# Mutations in a minibinder designed against a multiphosphoryl transfer protein

The target is a multiphosphoryl transfer protein from Lentisphaerota, possibly a single domain of it.

Target sequence: MSKTTSGIFEIINERGFHARPASLFVQQACVFDSKITVRNEATGDHADGKSLMSLLMLAAARGTKLTIVAEGTDAEEALQFLGEMIAKGFDEE

Starting binder sequence: MRVQLFEFERDGREYLIFLQVDDDGETNPAVLVDEDDGSVYSDENVSPEAERVFAELVNKYKNERGELSEEDAERVLDEFLDYLDRKARQ

Structure prediction before any mutation:
């Protein structure tokens, strides 16, 4: 059954959502079948979570809150995994 | 959809080669400069012309699956940087 789930996550790594974190996010998002949408809560901008260029345009710095919406049969797993990446700061300082 | 990510350091800069290979084998490439200030792009380093040159280099070396080996990804980057250097001399 298709599901829609969402969560809010804060960017915590010093360099924010720069090229490497965004690339890693897309790489993982593409593993899931669900549609992934990311909203920058500071600007209101939306991005396709499977589009590197769309995510980079968010320009999300440390401290920015992102809303991730996942829609699909694996939506809960996708949200949990992607949210954990953000919570761990993409394993960056 | 498959994603390849390669990282190389040249002249103190971190370069990322990002390839999205769709189910039809089409490769959607990007080259990114990862700067210390957290910027993802420098408008000075990325132009529509440079993007086309990079895509052509990827097409030259990609295999039948639309993928690059790490060795070929490194060659693509070095040829791309040579292009940028030559353009800067004009």
């Amino acid at each position: 059954m298709s599901k829609t789930t969402s969560g809010i996550f804060e960017i915590i790594n010093e360099r924010g959502f720069h090229a490497r974190p965004a690339s890693l996010f897309v790489q993982q998002a593409c593993v899931f079948d669900s549609k992934i949408t990311v909203r920058n809560e500071a600007t209101g901008d939306h991005a396709d979570g499977k589009s590197l260029m769309s995510l980079l345009m968010l320009a999300a710095a440390r401290g920015t809150k992102l809303t991730i919406v996942a829609e699909g049969t694996d939506a809960e797993e996708a949200l949990q995994f992607l949210g954990e990446m953000i919570a761990k700061g993409f394993d960056e300082e | 959809m498959r994603v390849q990510l390669f990282e190389f350091e040249r002249d103190g800069r971190e370069y990322l080669i990002f390839l999205q290979v769709d189910d039809d084998g089409e490769t959607n490439p990007a080259v990114l400069v990862d700067e210390d200030d957290g910027s993802v792009y420098s408008d000075e380093n990325v132009s529509p012309e440079a993007e086309r040159v990079f895509a052509e280099l990827v097409n030259k070396y990609k295999n039948e699956r639309g993928e690059l080996s790490e060795e070929d990804a490194e060659r693509v980057l070095d040829e791309f940087l040579d292009y940028l250097d030559r353009k800067a001399r004009q």

All structures are models, and the effects on binding are predicted from those models rather than measured.

## Round 1: histidine in place of Phe18 and isoleucine in place of Val31

The calculation favors this pair of binder mutations, and the variant becomes the parent sequence. On the binder's second strand, Phe18 lies against target Ser23, Val26 and Leu52. Histidine keeps these contacts and adds a hydrogen bond to Ser23, plausibly suiting a partly polar patch. Neither residue at position 31, on the third strand, touches the target consistently.

Binder Met1 also gains contact with target Cys30, while binder Gln20 loses its hydrogen bond to the target's Lys50 backbone. This round alone cannot credit either mutation.

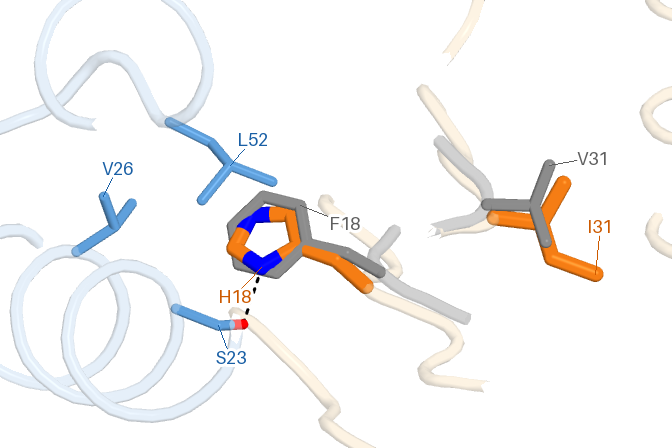
Histidine in place of Phe18 and isoleucine in place of Val31, with old side chains gray, new ones orange and target Ser23, Val26 and Leu52 blue. Only one of the repeated predictions is pictured each time, with dashes for its possible hydrogen bonds; a bond that most other predictions lack is treated as absent in the text.

## Round 2: arginine in place of Glu14

Predicted binding is weaker, so the parent sequence stays. Neither side chain at this second-strand binder position makes a steady contact with the target. Target Arg15 is nearby, however, and the charge reversal may replace a distant attraction with repulsion.

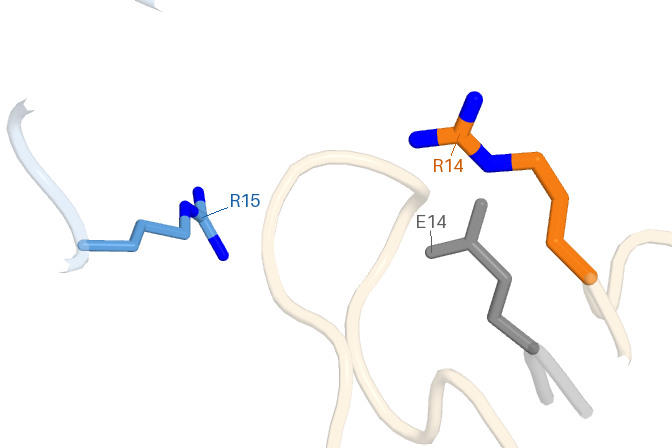
Arginine in place of Glu14, with target Arg15.

## Round 3: glycine in place of Glu7

This mutation is disfavored by the calculation and is dropped. Glu7, on the binder's first strand, forms a salt bridge with target Arg20. Glycine hardly reaches that residue, so the loss of the charge pair is a likely cause.

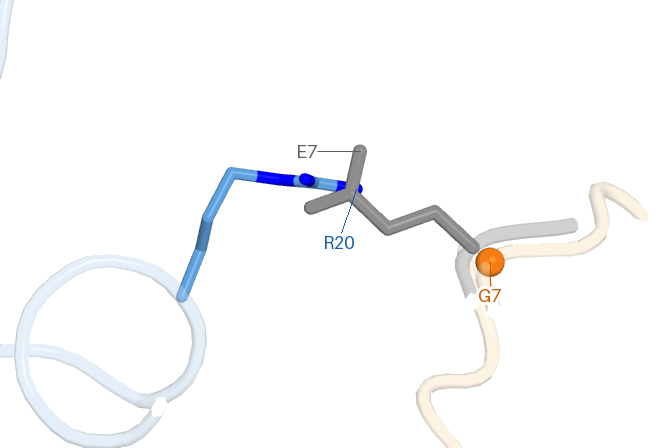
Glycine in place of Glu7, with target Arg20.

## Round 4: glutamate in place of Leu32

Predicted binding is far weaker, and leucine is retained. From the binder's third strand, Leu32 rests against target Ala19 and Leu52. The variant cannot be placed reliably on the target, perhaps because burying a carboxylate beside these nonpolar groups is costly.

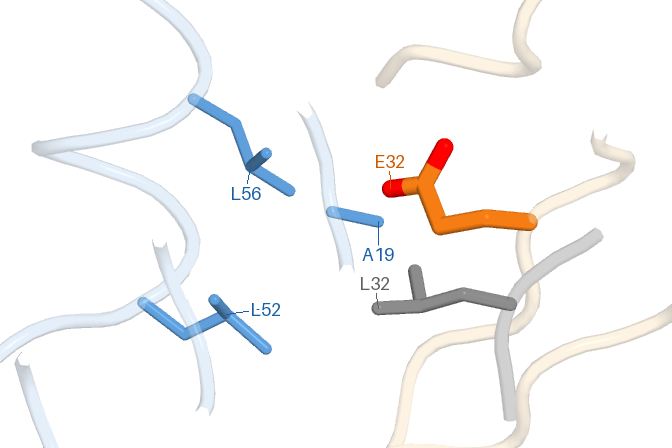
Glutamate in place of Leu32, with target Ala19, Leu52 and Leu56.

## Round 5: phenylalanine in place of His18

The calculation disfavors this reversion, so the binder keeps His18. Phenylalanine still meets target Ser23, Val26 and Leu52 but cannot hydrogen-bond to the serine. Binder Gln20 regains its bond to the target's Lys50 backbone, evidently without compensating. Because Ile31 is unchanged, this comparison isolates a benefit of histidine, probably its polar bond.

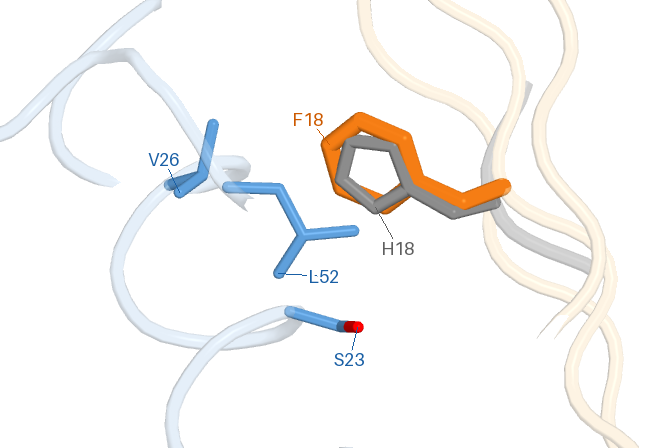
Phenylalanine in place of His18, with target Ser23, Val26 and Leu52.

## Round 6: histidine in place of Leu5 and aspartate in place of Leu16

Together these mutations are strongly disfavored by the calculation, and neither is kept. In the parent sequence, first-strand Leu5 covers target Ser23 and Leu24, and second-strand Leu16 lies along target Arg20. No dependable binding mode emerges for the variant. Making both sites polar probably removes useful nonpolar contact, though their shares cannot be separated.

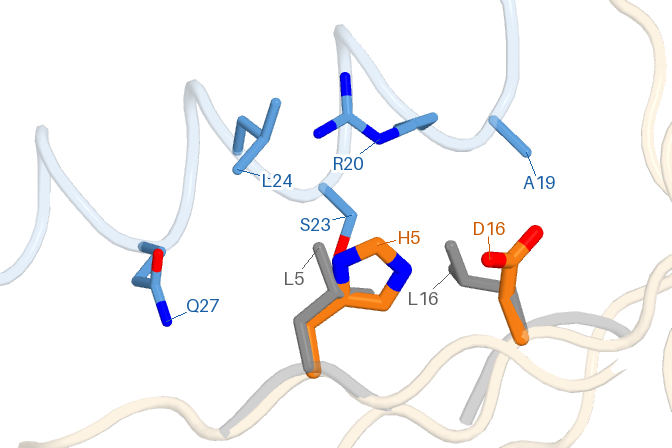
Histidine in place of Leu5 and aspartate in place of Leu16, overlaid on the earlier pose with target Ala19, Arg20, Ser23, Leu24 and Gln27.

## Round 7: glutamine in place of Leu16

With this single mutation, predicted binding is far weaker, and the parent sequence stands. Binder Leu16 contacts target Arg20, whereas the glutamine variant has no well-defined placement. Arginine has a hydrocarbon stem beneath its charged tip, which may explain why leucine suits it better than an amide does.

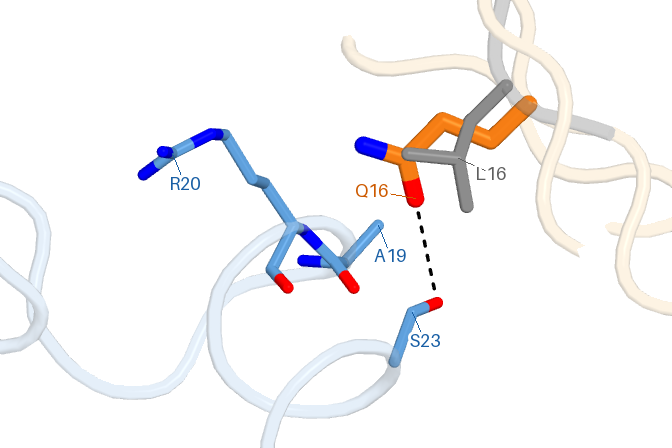
Glutamine in place of Leu16, with target Ala19, Arg20 and Ser23.

## Round 8: leucine in place of Val40

Predicted binding is essentially unchanged, and valine stays. Both side chains reach target Leu56 from the binder's fourth strand. The site appears to accommodate a somewhat larger aliphatic group without rewarding it.

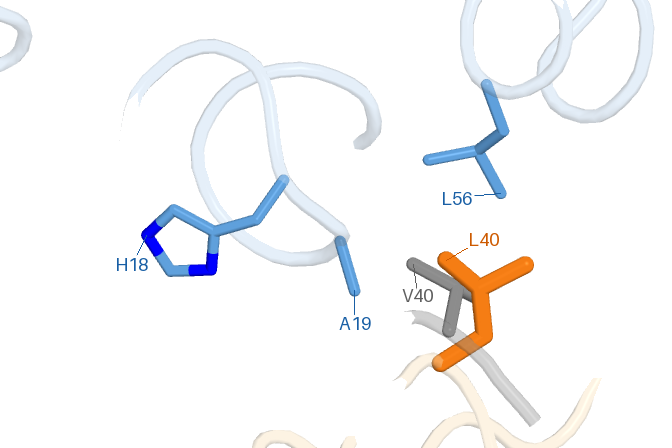
Leucine in place of Val40, with target His18, Ala19 and Leu56.

## Round 9: methionine in place of Glu7

Methionine is disfavored by the calculation and is not adopted. It lies against target Arg20 but cannot form the salt bridge, and a new contact between binder Val40 and target His18 does not offset the loss. Together with the glycine result, this suggests that charge matters here beyond filling space.

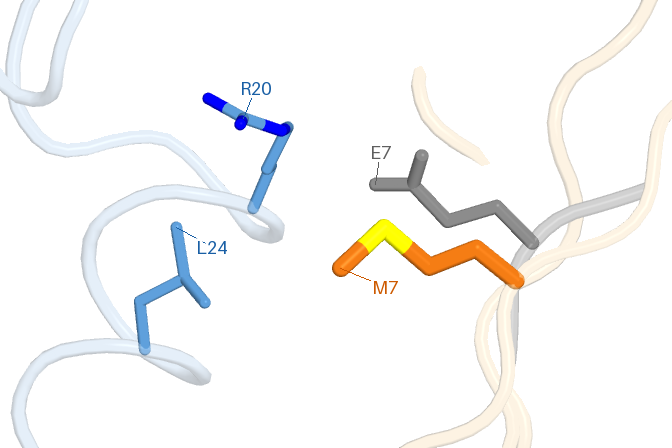
Methionine in place of Glu7, with target Arg20 and Leu24.

## Round 10: leucine in place of Ile17

Predicted binding is stronger, making this variant the parent sequence. Neither residue at this second-strand position contacts the target steadily, but the binder shifts on its partner. Binder Glu14 gains a salt bridge with target Arg15, binder Gln20 bonds to the target's Lys50 backbone again, and binder Ile31 meets target Leu52.

Binder Asp34 meanwhile loses its hydrogen bond to target His18, and binder Val40 leaves target Leu56. The benefit seems indirect, perhaps arising from altered packing within the binder.

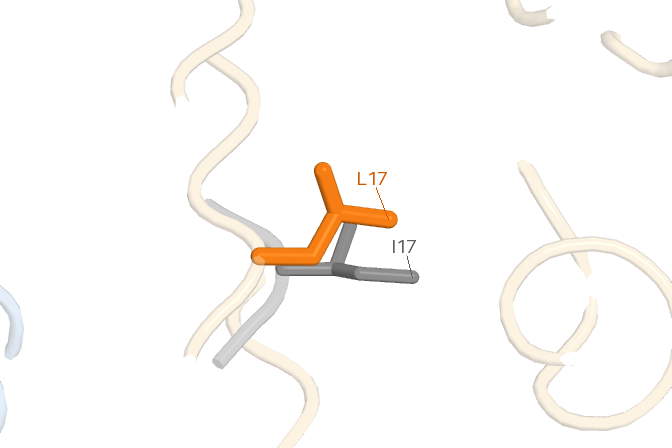
Leucine in place of Ile17, with no target residue near enough to draw.

## Round 11: phenylalanine in place of Tyr15

The calculation favors this mutation, which is carried into the parent sequence. Neither ring at this second-strand position has a lasting contact with the target. Binder Glu35, in a loop, newly touches target His18, but the contacts do not explain why removing the hydroxyl helps.

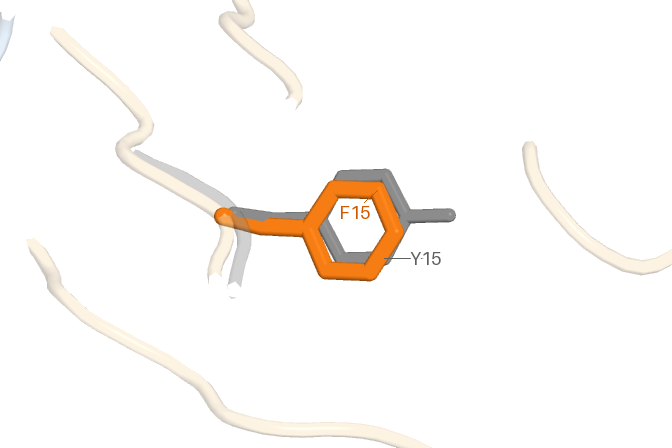
Phenylalanine in place of Tyr15, with no target residue close enough to show.

## Round 12: phenylalanine in place of His18 and proline in place of Ile31

Predicted binding falls steeply, and both mutations are discarded. In the parent sequence, binder His18 bonds to target Ser23, and binder Ile31 rests on target Leu52 and Met53. The variant yields no trustworthy arrangement. Phenylalanine alone was already unfavorable, and proline, which lacks a backbone amide hydrogen, may additionally distort the third strand.

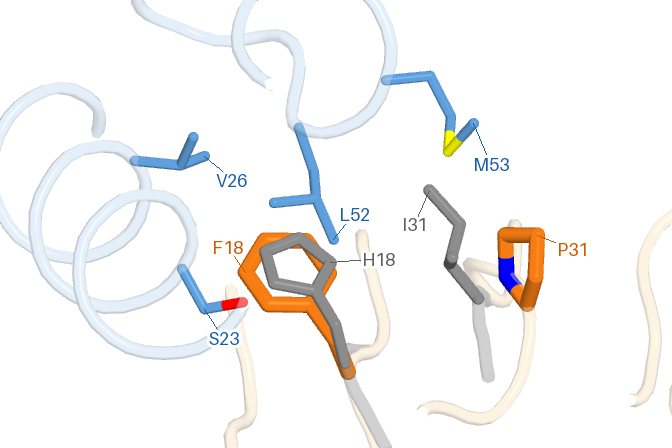
Phenylalanine in place of His18 and proline in place of Ile31, with target Ser23, Val26, Leu52 and Met53.

## Round 13: lysine in place of Gln4

The calculation disfavors lysine, leaving the parent sequence unchanged. Both residues only graze target Gln27, but their first-strand neighbors lose contacts: binder Val3 with target Cys30, and binder Leu5 with target Ser23. The mutation may disturb how this strand sits against the target helix.

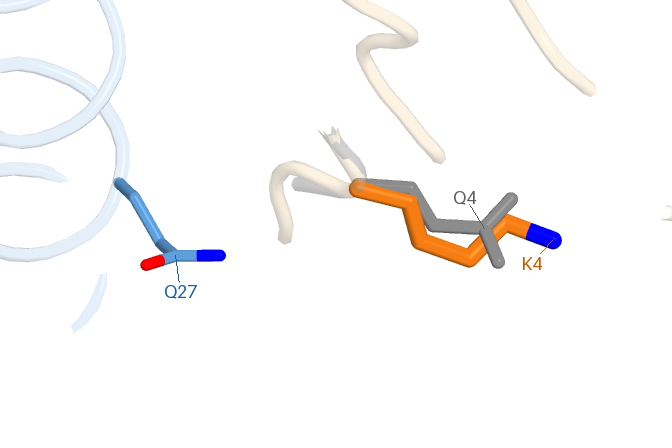
Lysine in place of Gln4, with target Gln27.

## Round 14: glycine in place of Val3

Predicted binding is much weaker, so valine remains. Binder Val3 nestles against target Gln27 and Cys30, and its backbone hydrogen-bonds to Gln27. With glycine, the binder's placement becomes uncertain. Losing the side chain probably removes nonpolar contact and loosens the strand that presents this bond.

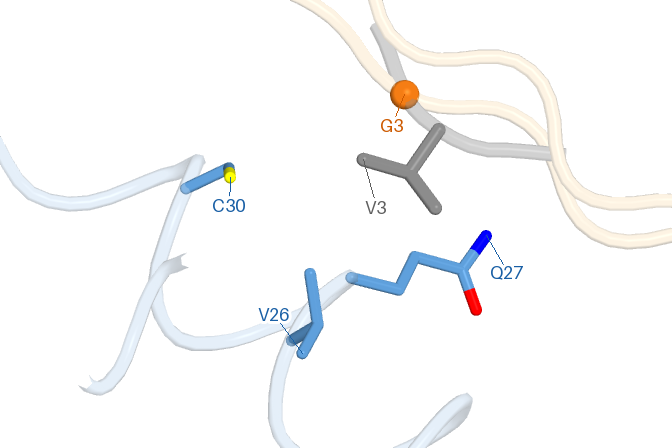
Glycine in place of Val3, with target Val26, Gln27 and Cys30.

## Round 15: glutamate in place of Gln4 and asparagine in place of Leu16

This combination is heavily disfavored by the calculation and is set aside. Binder position 4 loses its marginal contact with target Gln27. Binder Leu16 fits against target Ala19, Arg20 and Ser23, whereas asparagine only brushes the first two. The glutamine result at position 16 points toward asparagine as a cause, although glutamate may contribute.

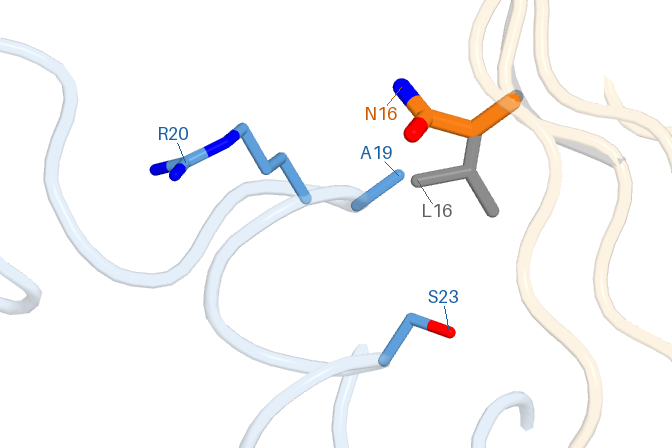
Asparagine in place of Leu16, with target Ala19, Arg20 and Ser23.

## Round 16: leucine in place of Val3 and aspartate in place of Glu7

Predicted binding is far weaker, and the parent sequence is kept. Binder Leu3 touches target Val26 as well as Gln27 and Cys30, but lacks the backbone hydrogen bond to Gln27. Binder Asp7 preserves the salt bridge with target Arg20 but loses glutamate's snug side-chain contact. Either the bulkier leucine or the shorter acid could spoil the fit.

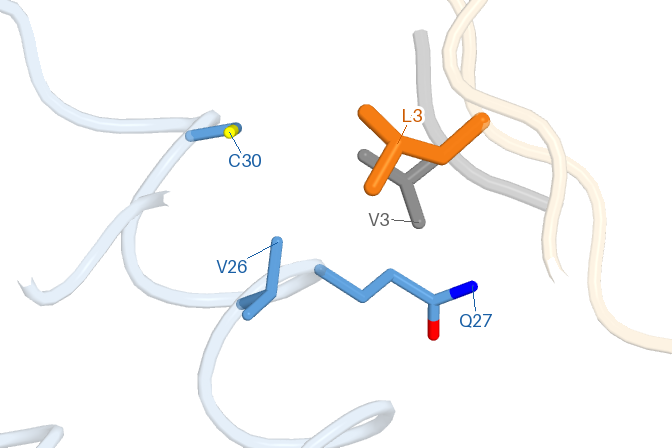
Leucine in place of Val3, with target Val26, Gln27 and Cys30.

## Round 17: asparagine in place of Leu16 and valine in place of Ile31

The calculation strongly disfavors the pair, and neither is carried forward. Binder Val31 maintains isoleucine's contacts with target Leu52 and Met53. Binder Asn16 again makes only glancing contact with target Ala19 and Arg20 and misses Ser23. It is therefore the likelier cause, though it is not tested alone.

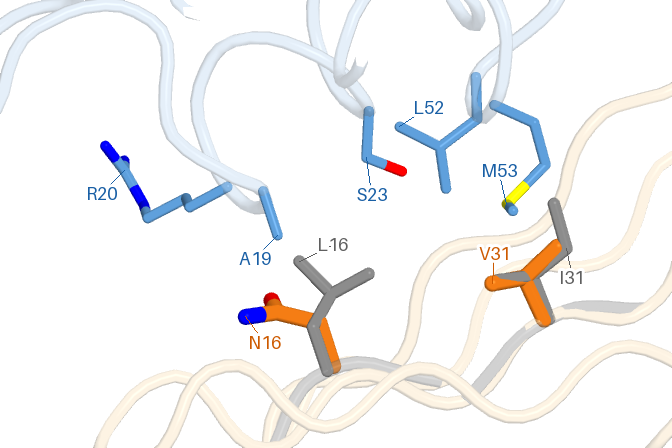
Asparagine in place of Leu16 and valine in place of Ile31, with target Ala19, Arg20, Ser23, Leu52 and Met53.

## Round 18: lysine in place of Val40

Lysine makes predicted binding much weaker and is not retained. Binder Val40 touches target Met53, whereas lysine only skims target Leu56, and the binder repositions. Binder Glu14 loses its salt bridge with target Arg15, and binder Ile31 leaves target Leu52 and Met53.

New interactions do not compensate: binder Leu32 meets target Ala19, and binder Asp34 pairs with target Arg15 and His18. This nonpolar patch seems to accept valine or leucine much more readily than a positive charge.

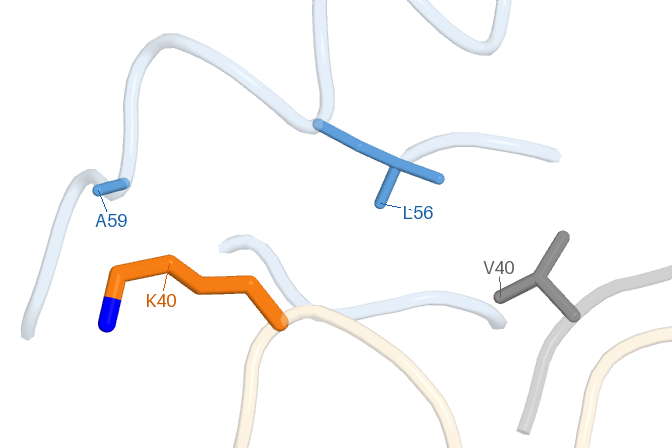
Lysine in place of Val40, with the old binder overlaid on the new pose beside target Leu56 and Ala59.

## Round 19: tyrosine in place of both Leu16 and His18

The double mutation is strongly disfavored by the calculation, and the parent sequence stands. Binder Leu16 and His18 together cover target Ala19, Arg20, Ser23, Val26 and Leu52, and no reliable complex is obtained once they are replaced. Two larger rings may crowd this surface, but neither can be singled out.

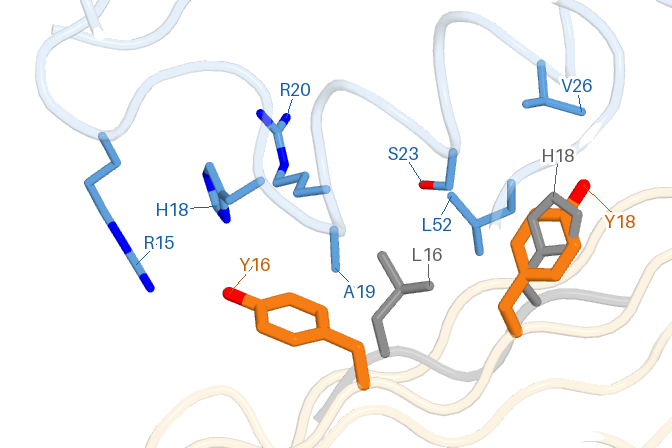
Tyrosine in place of both Leu16 and His18, with target Arg15, His18, Ala19, Arg20, Ser23, Val26 and Leu52.

## The final design and the target's preferences

The best design is the variant from round 11, which carries Phe15, Leu17, His18 and Ile31. Its predicted binding is far stronger than that of the starting binder, and its interface is modelled with confidence.

Final binder sequence: MRVQLFEFERDGREFLLHLQVDDDGETNPAILVDEDDGSVYSDENVSPEAERVFAELVNKYKNERGELSEEDAERVLDEFLDYLDRKARQ

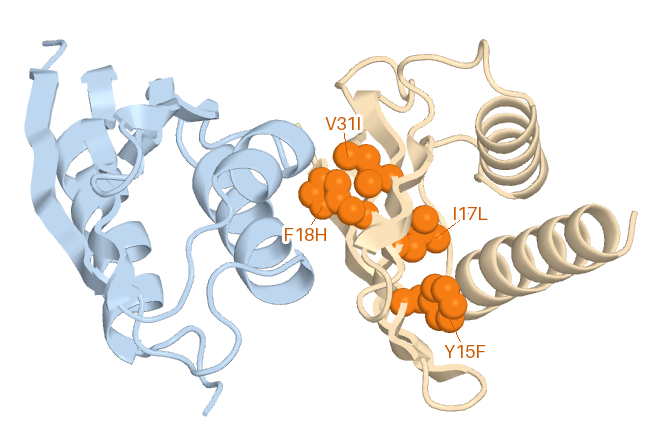
The final complex, with the target pale blue, the binder pale orange and side chains that differ from the start as orange spheres.

The predictions favor a sheet that presents aliphatic side chains to the target's helices. Binder Val3 meets target Gln27 and Cys30, binder Leu5 meets target Ser23 and Leu24, and binder Leu16 meets target Ala19, Arg20 and Ser23. Binder Ile31 and Val40 cover the patch around target Leu52 and Met53. Leucine is also preferred to glutamate at binder position 32, and binder Phe15 and Leu17 appear to help indirectly.

Among polar residues, the predictions favor binder His18 for target Ser23, binder Glu7 for target Arg20, and binder Glu14 near target Arg15. In the final model, binder Gln20 also hydrogen-bonds to the target's Lys50 backbone, and binder Glu35 to target His18 and the backbone of Ala19 and Arg20.

The predictions argue against glycine at binder position 3, removing the charge at 7, polar residues at 16, an acid at 32, and positive charges at 4, 14 or 40. Proline at 31 and tyrosines at 16 and 18 also warrant caution, although they appear only in double mutations.